User: The site is a mostly helical surface where charged side chains lie among hydrophobic ones, so a binder must cover greasy patches without leaving buried charges unpaired. The target is a chemotaxis protein from Campylobacterales, possibly just one domain, and the binder is a nanobody.

Target sequence: MAIDNSSYDSLENTYVKIQEFFDKNQLKAEHSAMIVKHEELAELLESFDVEALEEQSKDINALHKQLDEIKEVSEKIVENLNDVGDSVSSATKVASGLDEVFLKITKIIV

Starting nanobody: QVQLVESGGGLVQPGRSLRLSCAASGYTGTFARMAWYRQAPGKQRELVASISLFGITNYADSVKGRFTISRDNGKNTVYLQMNSLKPEDTAVYYCNVGRDDYWGQGTQVTVSS

Predicted complex (target, then binder):
């Protein structure tokens, strides 16, 4: 059975895109939540192992739906970074999106 | 600003139990990893237990089977259930999040007759 790492890959891309945002922009106090949560995303990725989750799961279909939802939220974070009106609003939306990723992970039943 | 407050330490007799708590405030999200460290007088700080957001745990060999780490993600709180306590467990216990970025002030655990 092939392992679908698309949720991991999407989160890794989100991590990279947020770093690119930091490299391009002068960071202000309003970005502090985004900065802390970006650091937390790096640590999350170190422990994110789809194969391990599948081995422990008692409901593979539910797990795959949860991973797909995480992927969708991750993709929306990148869309918010690409908003033409790049501003404090973009940082707030990204921070909220990261909160939603983490929240959805807490609800994965293994 | 992230602040960590430990509680639950105290003086107990060998063989007894304590439950440590650490609540994080000033952070609106959930931490990817939460951990307990301890430092006895004259010793280096050592990892006691860690728990990931996925529920993956790690324990120091000296506490395996006696200590259990857990977390309540809705409260941003990590716990350490310490059973069958020994004099060697005497230390200041610190909670930690954000890799090395955020530490509590510590709570003293003393196991003595």
């Amino acid at each position: 059975m092939a392992i679908d790492n698309s949720s991991y890959d999407s989160l890794e891309n989100t991590y990279v895109k947020i770093q690119e945002f930091f490299d391009k922009n002068q960071l202000k106090a309003e970005h502090s939540a985004m900065i802390v949560k970006h650091e937390e995303l790096a640590e999350l990725l170190e422990s994110f192992d789809v194969e391990a989750l599948e081995e422990q799961s008692k409901d593979i279909n539910a797990l795959h739906k949860q991973l797909d939802e995480i992927k969708e939220v991750s993709e929306k974070i990148v869309e918010n970074l690409n908003d033409v009106g790049d501003s404090v609003s973009s940082a707030t939306k990204v921070a909220s999106g990261l909160d939603e990723v983490f929240l959805k992970i807490t609800k994965i039943i293994v | 600003q992230v602040q960590l407050v430990e509680s639950g330490g105290g003086l107990v007799q060998p063989g007894r139990s304590l439950r440590l708590s650490c609540a994080a405030s000033g952070y609106t999200g959930t931490f990817a990893r939460m951990a307990w460290y301890r430092q006895a007088p004259g010793k280096q700080r050592e990892l006691v237990a860690s728990i990931s957001l996925f529920g993956i745990t790690n324990y120091a060999d000296s506490v395996k089977g006696r200590f259990t780490i857990s977390r309540d993600n809705g409260k941003n709180t990590v716990y350490l259930q310490m059973n069958s306590l020994k004099p060697e467990d005497t230390a200041v216990y610190y909670c930690n999040v954000g890799r090395d970025d955020y530490w509590g002030q510590g709570t003293q655990v003393t196991v003595s007759s």

How do they meet?

Model: Every structure and outcome here is a prediction, with no affinity measurement behind it. Numbering is sequential along each chain, not by an antibody scheme.

CDR1 lies across target V36, K37, E40, E43, L44 and F102. CDR2 meets a largely hydrophobic patch around target L44, F48, L53 and I105, while CDR3 approaches target E39 and E46. Each variant modifies the parent sequence, the best nanobody so far, and is compared with it.

User: What does T30→D + F54→H do?

Model: It is expected to reduce affinity sharply, and no reliable binding pose emerges. In the parent, T30 in CDR1 rests on target F102, and F54 in CDR2 lies against target L44, S47, F48, L53 and I105. Both replacements bring polarity to mostly hydrophobic surroundings, so either could be responsible.

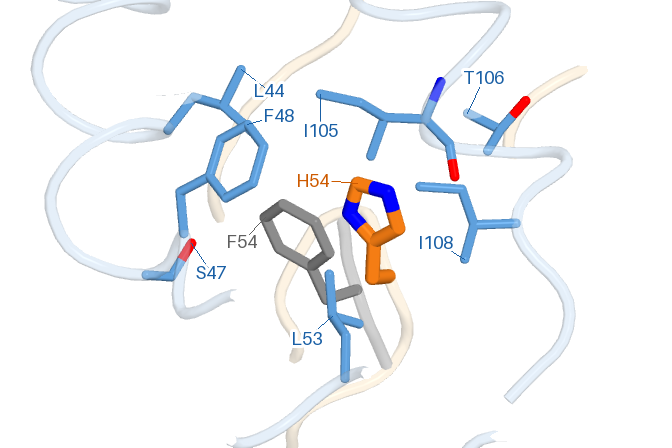
F54→H, laid onto the parent's pose near target L44, F48 and I105, with the old side chain gray, the new one orange and target residues blue. Dashes in these pictures mark polar contacts in a single prediction; the discussion ignores those that don't recur across predictions.

User: And G29→N + F31→N + R33→K, all in CDR1?

Model: This variant scores far below the parent, with no dependable pose. The binder's G29 only grazes target K37 and D99, its F31 covers target E40, and its R33 leans on target E43. Lysine keeps the positive charge, but an aromatic ring and a flexible glycine both go. Their effects cannot be separated.

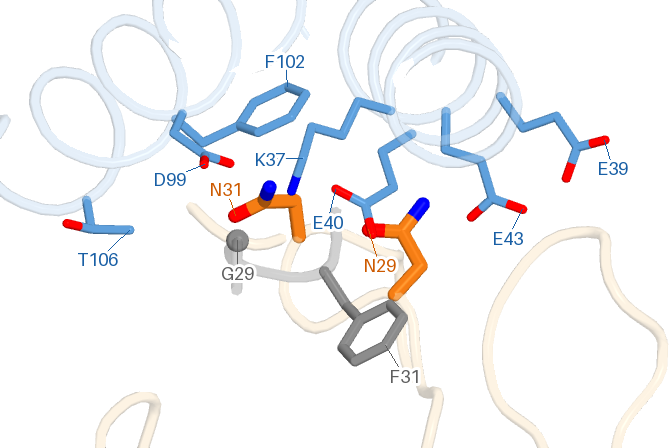
F31→N and G29→N near target K37, E40 and D99.

User: How about Y27→F + G98→L?

Model: A large reduction in affinity is expected, and the model cannot place the nanobody with confidence. Y27 in CDR1 sits against target V36 and K37, and phenylalanine removes its hydroxyl. G98 in CDR3 just brushes target E40, so leucine may crowd that acidic group.

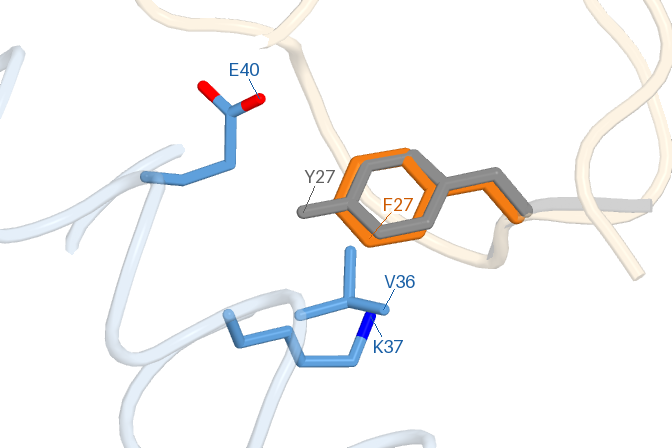
Y27→F beside target V36, K37 and E40.

User: What about A32→K alone?

Model: It scores far below the parent, and the pose becomes uncertain. A32 in CDR1 hydrogen-bonds through its backbone to target E40 and touches target E43 and L44. Lysine might seem to suit the glutamates, but the position also faces a leucine, and I infer that a charge is hard to bury there.

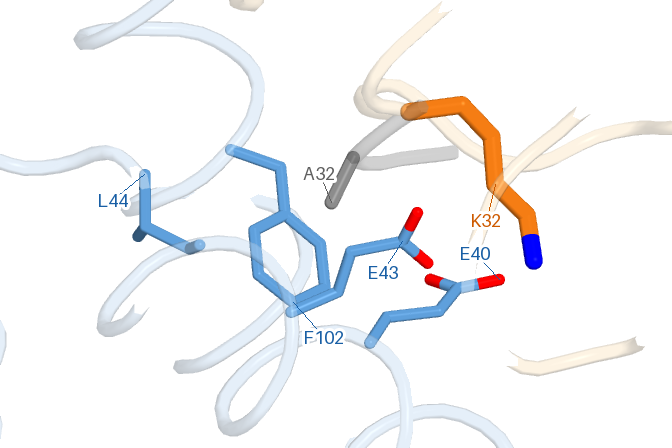
A32→K among target E40, E43, L44 and F102.

User: What happens with F31→L + R33→Y + L53→H?

Model: Affinity is expected to fall steeply, with no convincing pose. The binder gives up the ring of F31 on target E40 and the charge of R33 beside target E43. Its L53, in CDR2, nestles among target L44, F102, I105 and T106, where a polar histidine plausibly fits less well. Any of these could contribute.

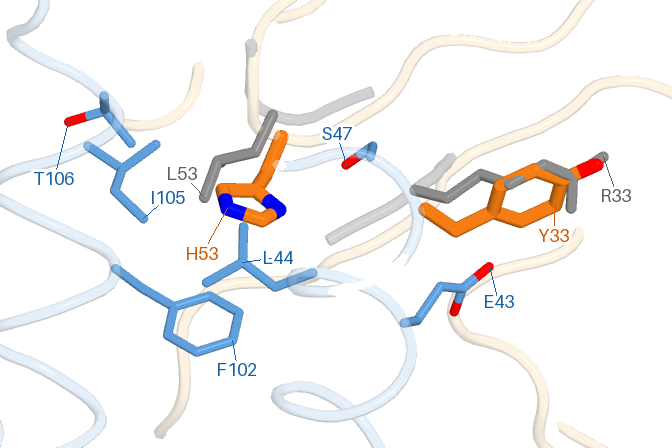
L53→H and R33→Y, laid onto the parent's pose near target E43, L44, F102 and I105.

User: And A32→F + S52→N + Y102→F?

Model: This combination scores above the parent and becomes the new parent sequence. Binder F32 keeps the backbone hydrogen bond to target E40 and spreads across target E40, E43, L44 and S47. In CDR2, N52 hydrogen-bonds to target S47, which serine hardly reached. In CDR3, the binder's F102 settles on target V36, which tyrosine only skimmed.

Nearby, binder Y27 gains a hydrogen bond to target K37 as T28 loses one, though T28 has a backbone bond there. Binder R33 slips off target E43, and binder L53 off target L44. Fuller hydrophobic coverage and the new bonds probably outweigh those losses, but no single replacement can take the credit.

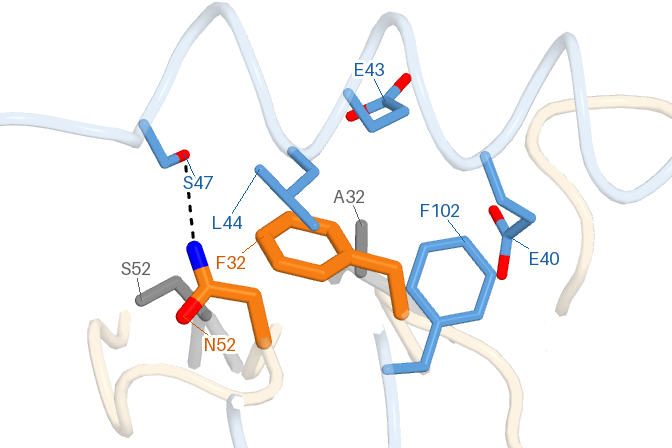
A32→F and S52→N beside target E40, E43, L44 and S47.

User: How does T28→R + F54→V fare?

Model: It is expected to reduce affinity greatly, and no trustworthy pose is found. Arginine puts a positive charge where binder T28 bonds through its backbone to target K37, itself positive. Valine is hydrophobic but may be too short to replace the binder's F54 ring against target S47, F48, L53 and I105.

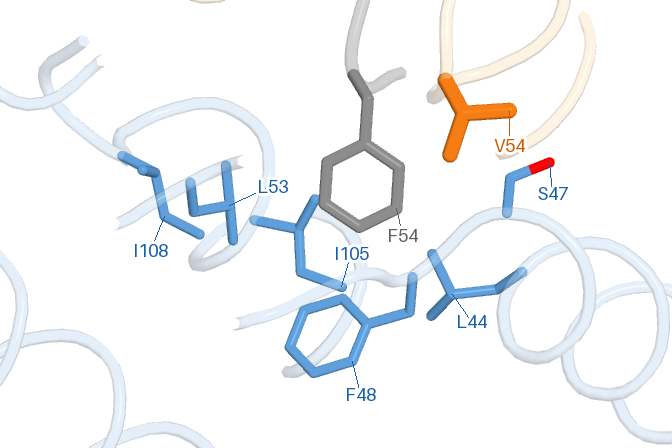
F54→V near target S47, F48, L53 and I105.

User: What about F32→N + R99→W?

Model: The pair scores well below the parent, by a large margin, and lacks a reliable pose. Asparagine replaces the binder ring spanning target E40, E43, L44 and S47 with a small polar group. R99 in CDR3 forms salt bridges with target E43 and E46, which neutral tryptophan cannot make. Either loss could matter.

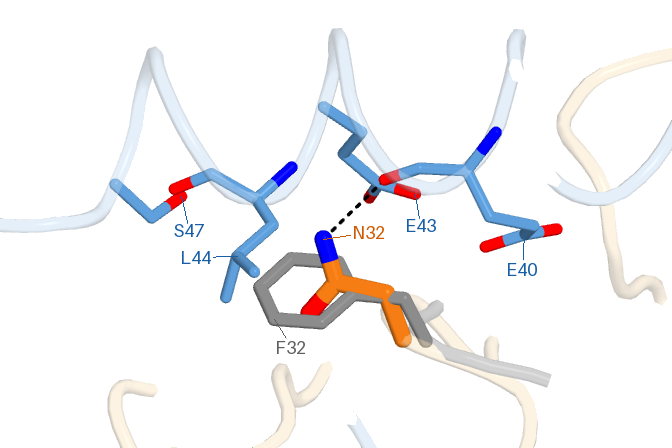
F32→N near target E40, E43, L44 and S47.

User: And G29→Q + F54→L?

Model: Expect a large reduction in predicted affinity, with the binding mode unresolved. Glutamine adds bulk where binder G29 passes target K37 and D99. Leucine keeps binder position 54 greasy but lacks the flat ring that meets target F48 and its neighbours. That ring may matter, although every replacement of it so far has come with a second change.

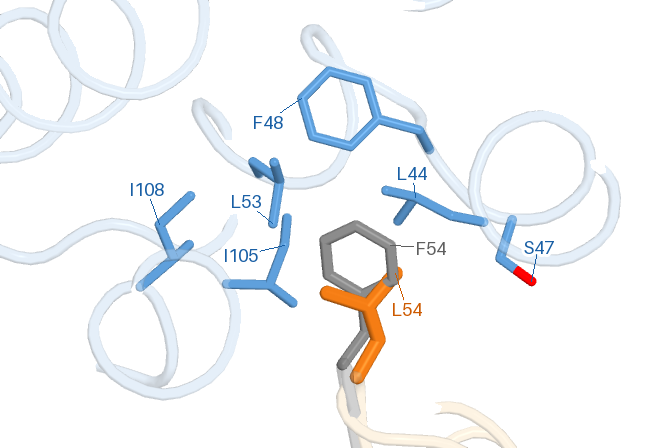
F54→L near target F48, L53 and I105.

User: What does F32→Y + R99→K do?

Model: It scores far below the parent and yields no secure pose, although both replacements are conservative. Tyrosine adds a hydroxyl to the binder ring near target L44, where it may lack room or a partner. Lysine keeps the charge facing target E43 and E46, but not arginine's broad hydrogen-bonding group. Which matters more is unknown.

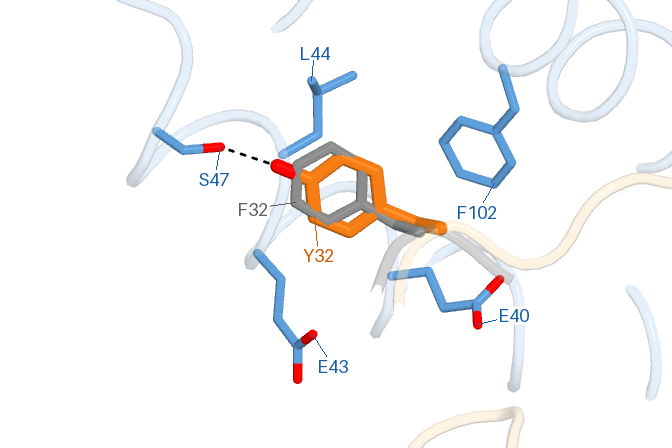
F32→Y among target E40, E43, L44 and F102.

User: How about G55→L + D101→S?

Model: Together they are expected to enhance affinity, and both are carried forward. G55 in CDR2 has no lasting contact, whereas leucine reaches target I109. D101 in CDR3 holds a negative charge near target E39, while neutral serine avoids that and rests on target V36. Binder F32 also picks up target F102, and binder R33 returns to target E43. Added hydrophobic contact and relief from repulsion are both plausible causes.

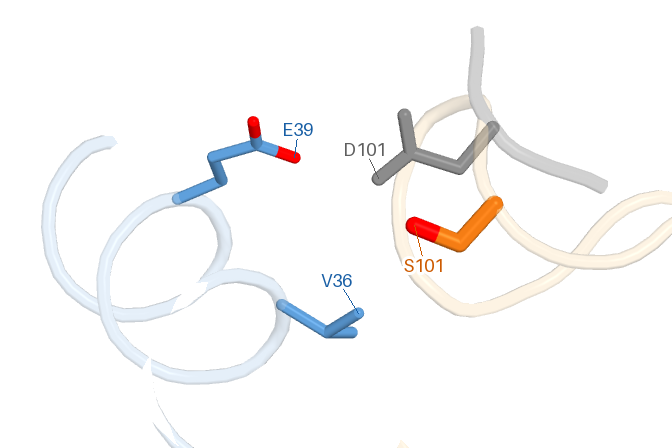
D101→S beside target V36 and E39.

User: And G98→H?

Model: It scores far below the parent. Binder G98 lightly brushes target V36 and E40. Histidine presses on target V36, E39 and E40 and hydrogen-bonds to E39 and the V36 backbone, while binder R33 loses target E43. The contacts look richer, so they do not explain the result.

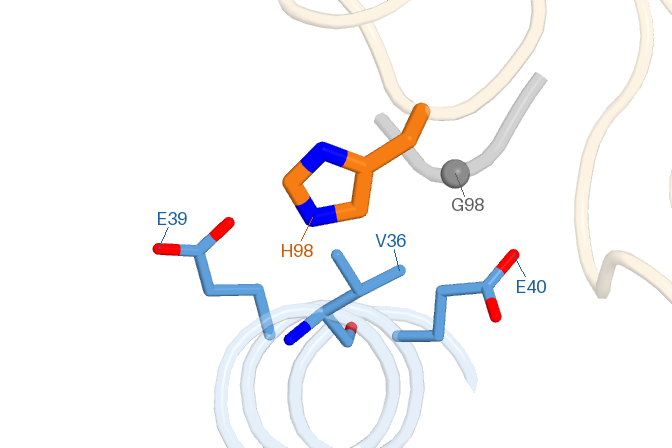
G98→H beside target V36, E39 and E40.

User: What about G29→L?

Model: This replacement is expected to reduce affinity severely, leaving no dependable pose. Binder G29 scarcely meets target D99, so there is little direct contact to lose. Since the asparagine and glutamine variants also fare badly, I infer that CDR1 needs glycine's small size or backbone freedom here.

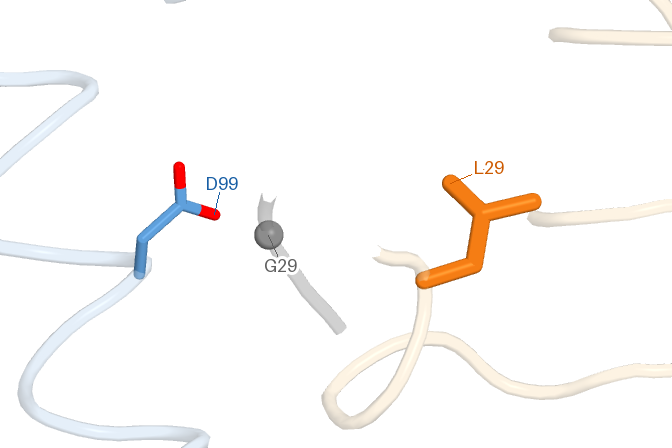
G29→L, laid onto the parent's pose near target D99.

User: How does G98→V fare?

Model: Valine scores far below the parent's glycine, and the nanobody's placement becomes uncertain. Its branched side chain must fit where binder G98 skims target V36 and E40, which may crowd the interface or strain CDR3.

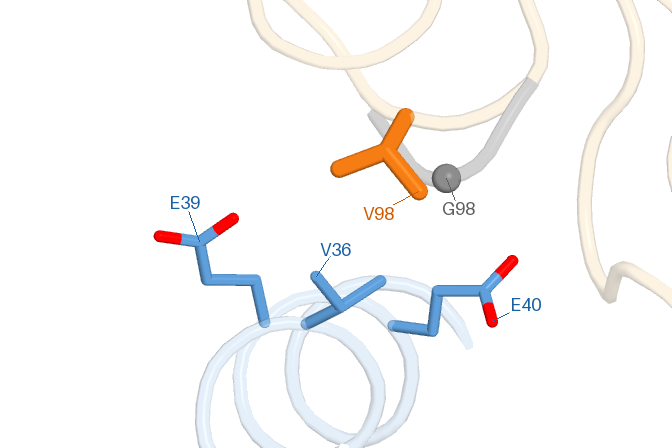
G98→V, laid onto the parent's pose near target V36, E39 and E40.

User: And G98→Y?

Model: A large reduction in affinity is expected. Tyrosine lies on target V36 and E40, which glycine only grazes, and hydrogen-bonds to target K37. Binder F54 gains target L44 and framework N73 gains target T106, but binder R33 and R99 lose their packing on target E43, and binder F102 leaves target V36. With the leucine, histidine and valine variants, this suggests that a side chain here disturbs the surrounding fit.

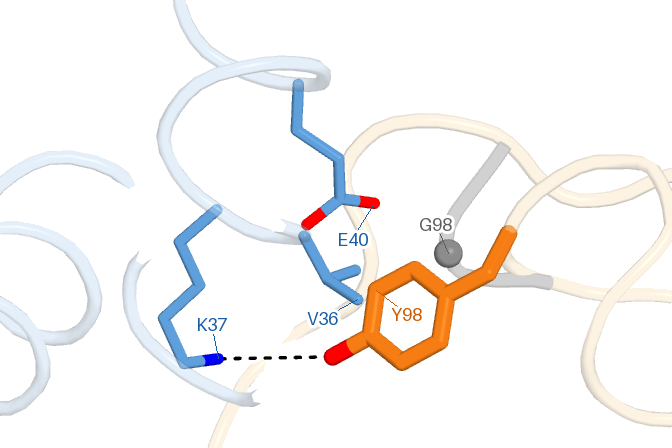
G98→Y beside target V36, K37 and E40.

User: What does S101→Y do?

Model: It is expected to enhance affinity, and it is kept. Binder S101 touches only target V36, whereas tyrosine covers target V36 and E39 and hydrogen-bonds to E39. Binder T30 also gains a backbone hydrogen bond to target K37. Tyrosine seems suited to this mixed surface, offering a ring to the valine and a hydroxyl to the glutamate.

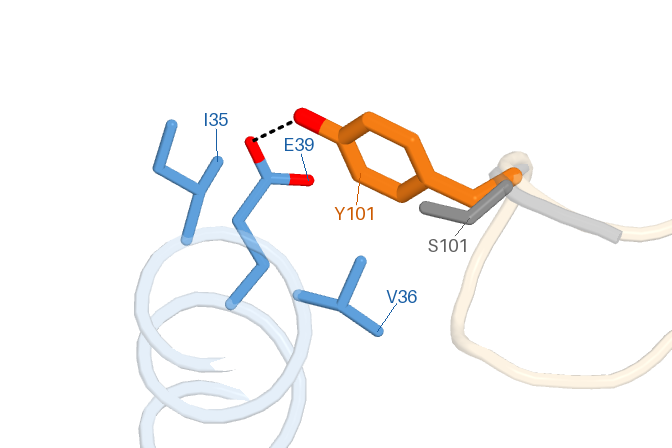
S101→Y beside target I35, V36 and E39.

User: Which design is best overall?

Model: The one carrying A32→F + S52→N + G55→L + D101→Y + Y102→F. It scores far above the starting nanobody and has a confidently predicted interface.

Final nanobody: QVQLVESGGGLVQPGRSLRLSCAASGYTGTFFRMAWYRQAPGKQRELVASINLFLITNYADSVKGRFTISRDNGKNTVYLQMNSLKPEDTAVYYCNVGRDYFWGQGTQVTVSS

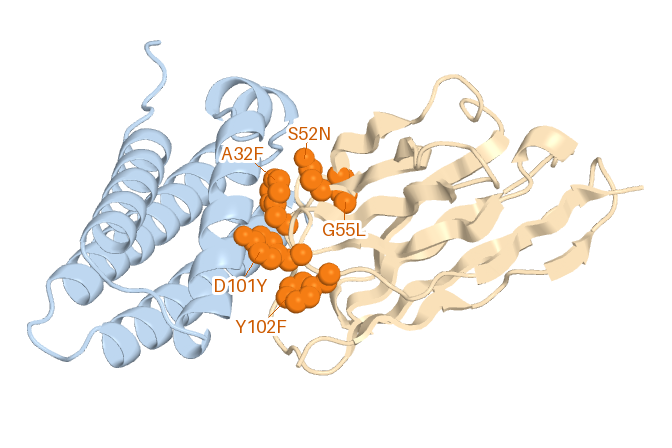
The whole final complex, with the target pale blue, the binder pale orange and side chains that differ from the start as orange spheres.

User: So what does this target want from a binder?

Model: The predictions favor hydrophobic coverage with well-placed hydrogen bonds. Binder F32 covers target E40, E43, L44 and F102 while its backbone bonds to E40. Binder L53, F54 and L55 supply aliphatic and aromatic surface to target F48, L53, F102, I105, T106 and I109. Binder Y101 and F102 put rings on target V36.

For polar partners, they favor binder Y101 at target E39, N52 at target S47, and Y27 at target K37 and D99, with binder R33 and R99 retained beside target E43. Most of these preferences rest on combined replacements, so they are less certain than the gain from tyrosine at 101.

On the binder, the predictions argue against replacing G29 or G98 and against lysine at 32. More tentatively, they disfavor an acid at 101 and polar or smaller substitutes for F32 and F54. Extra contacts appear to help only where the loops have room for them.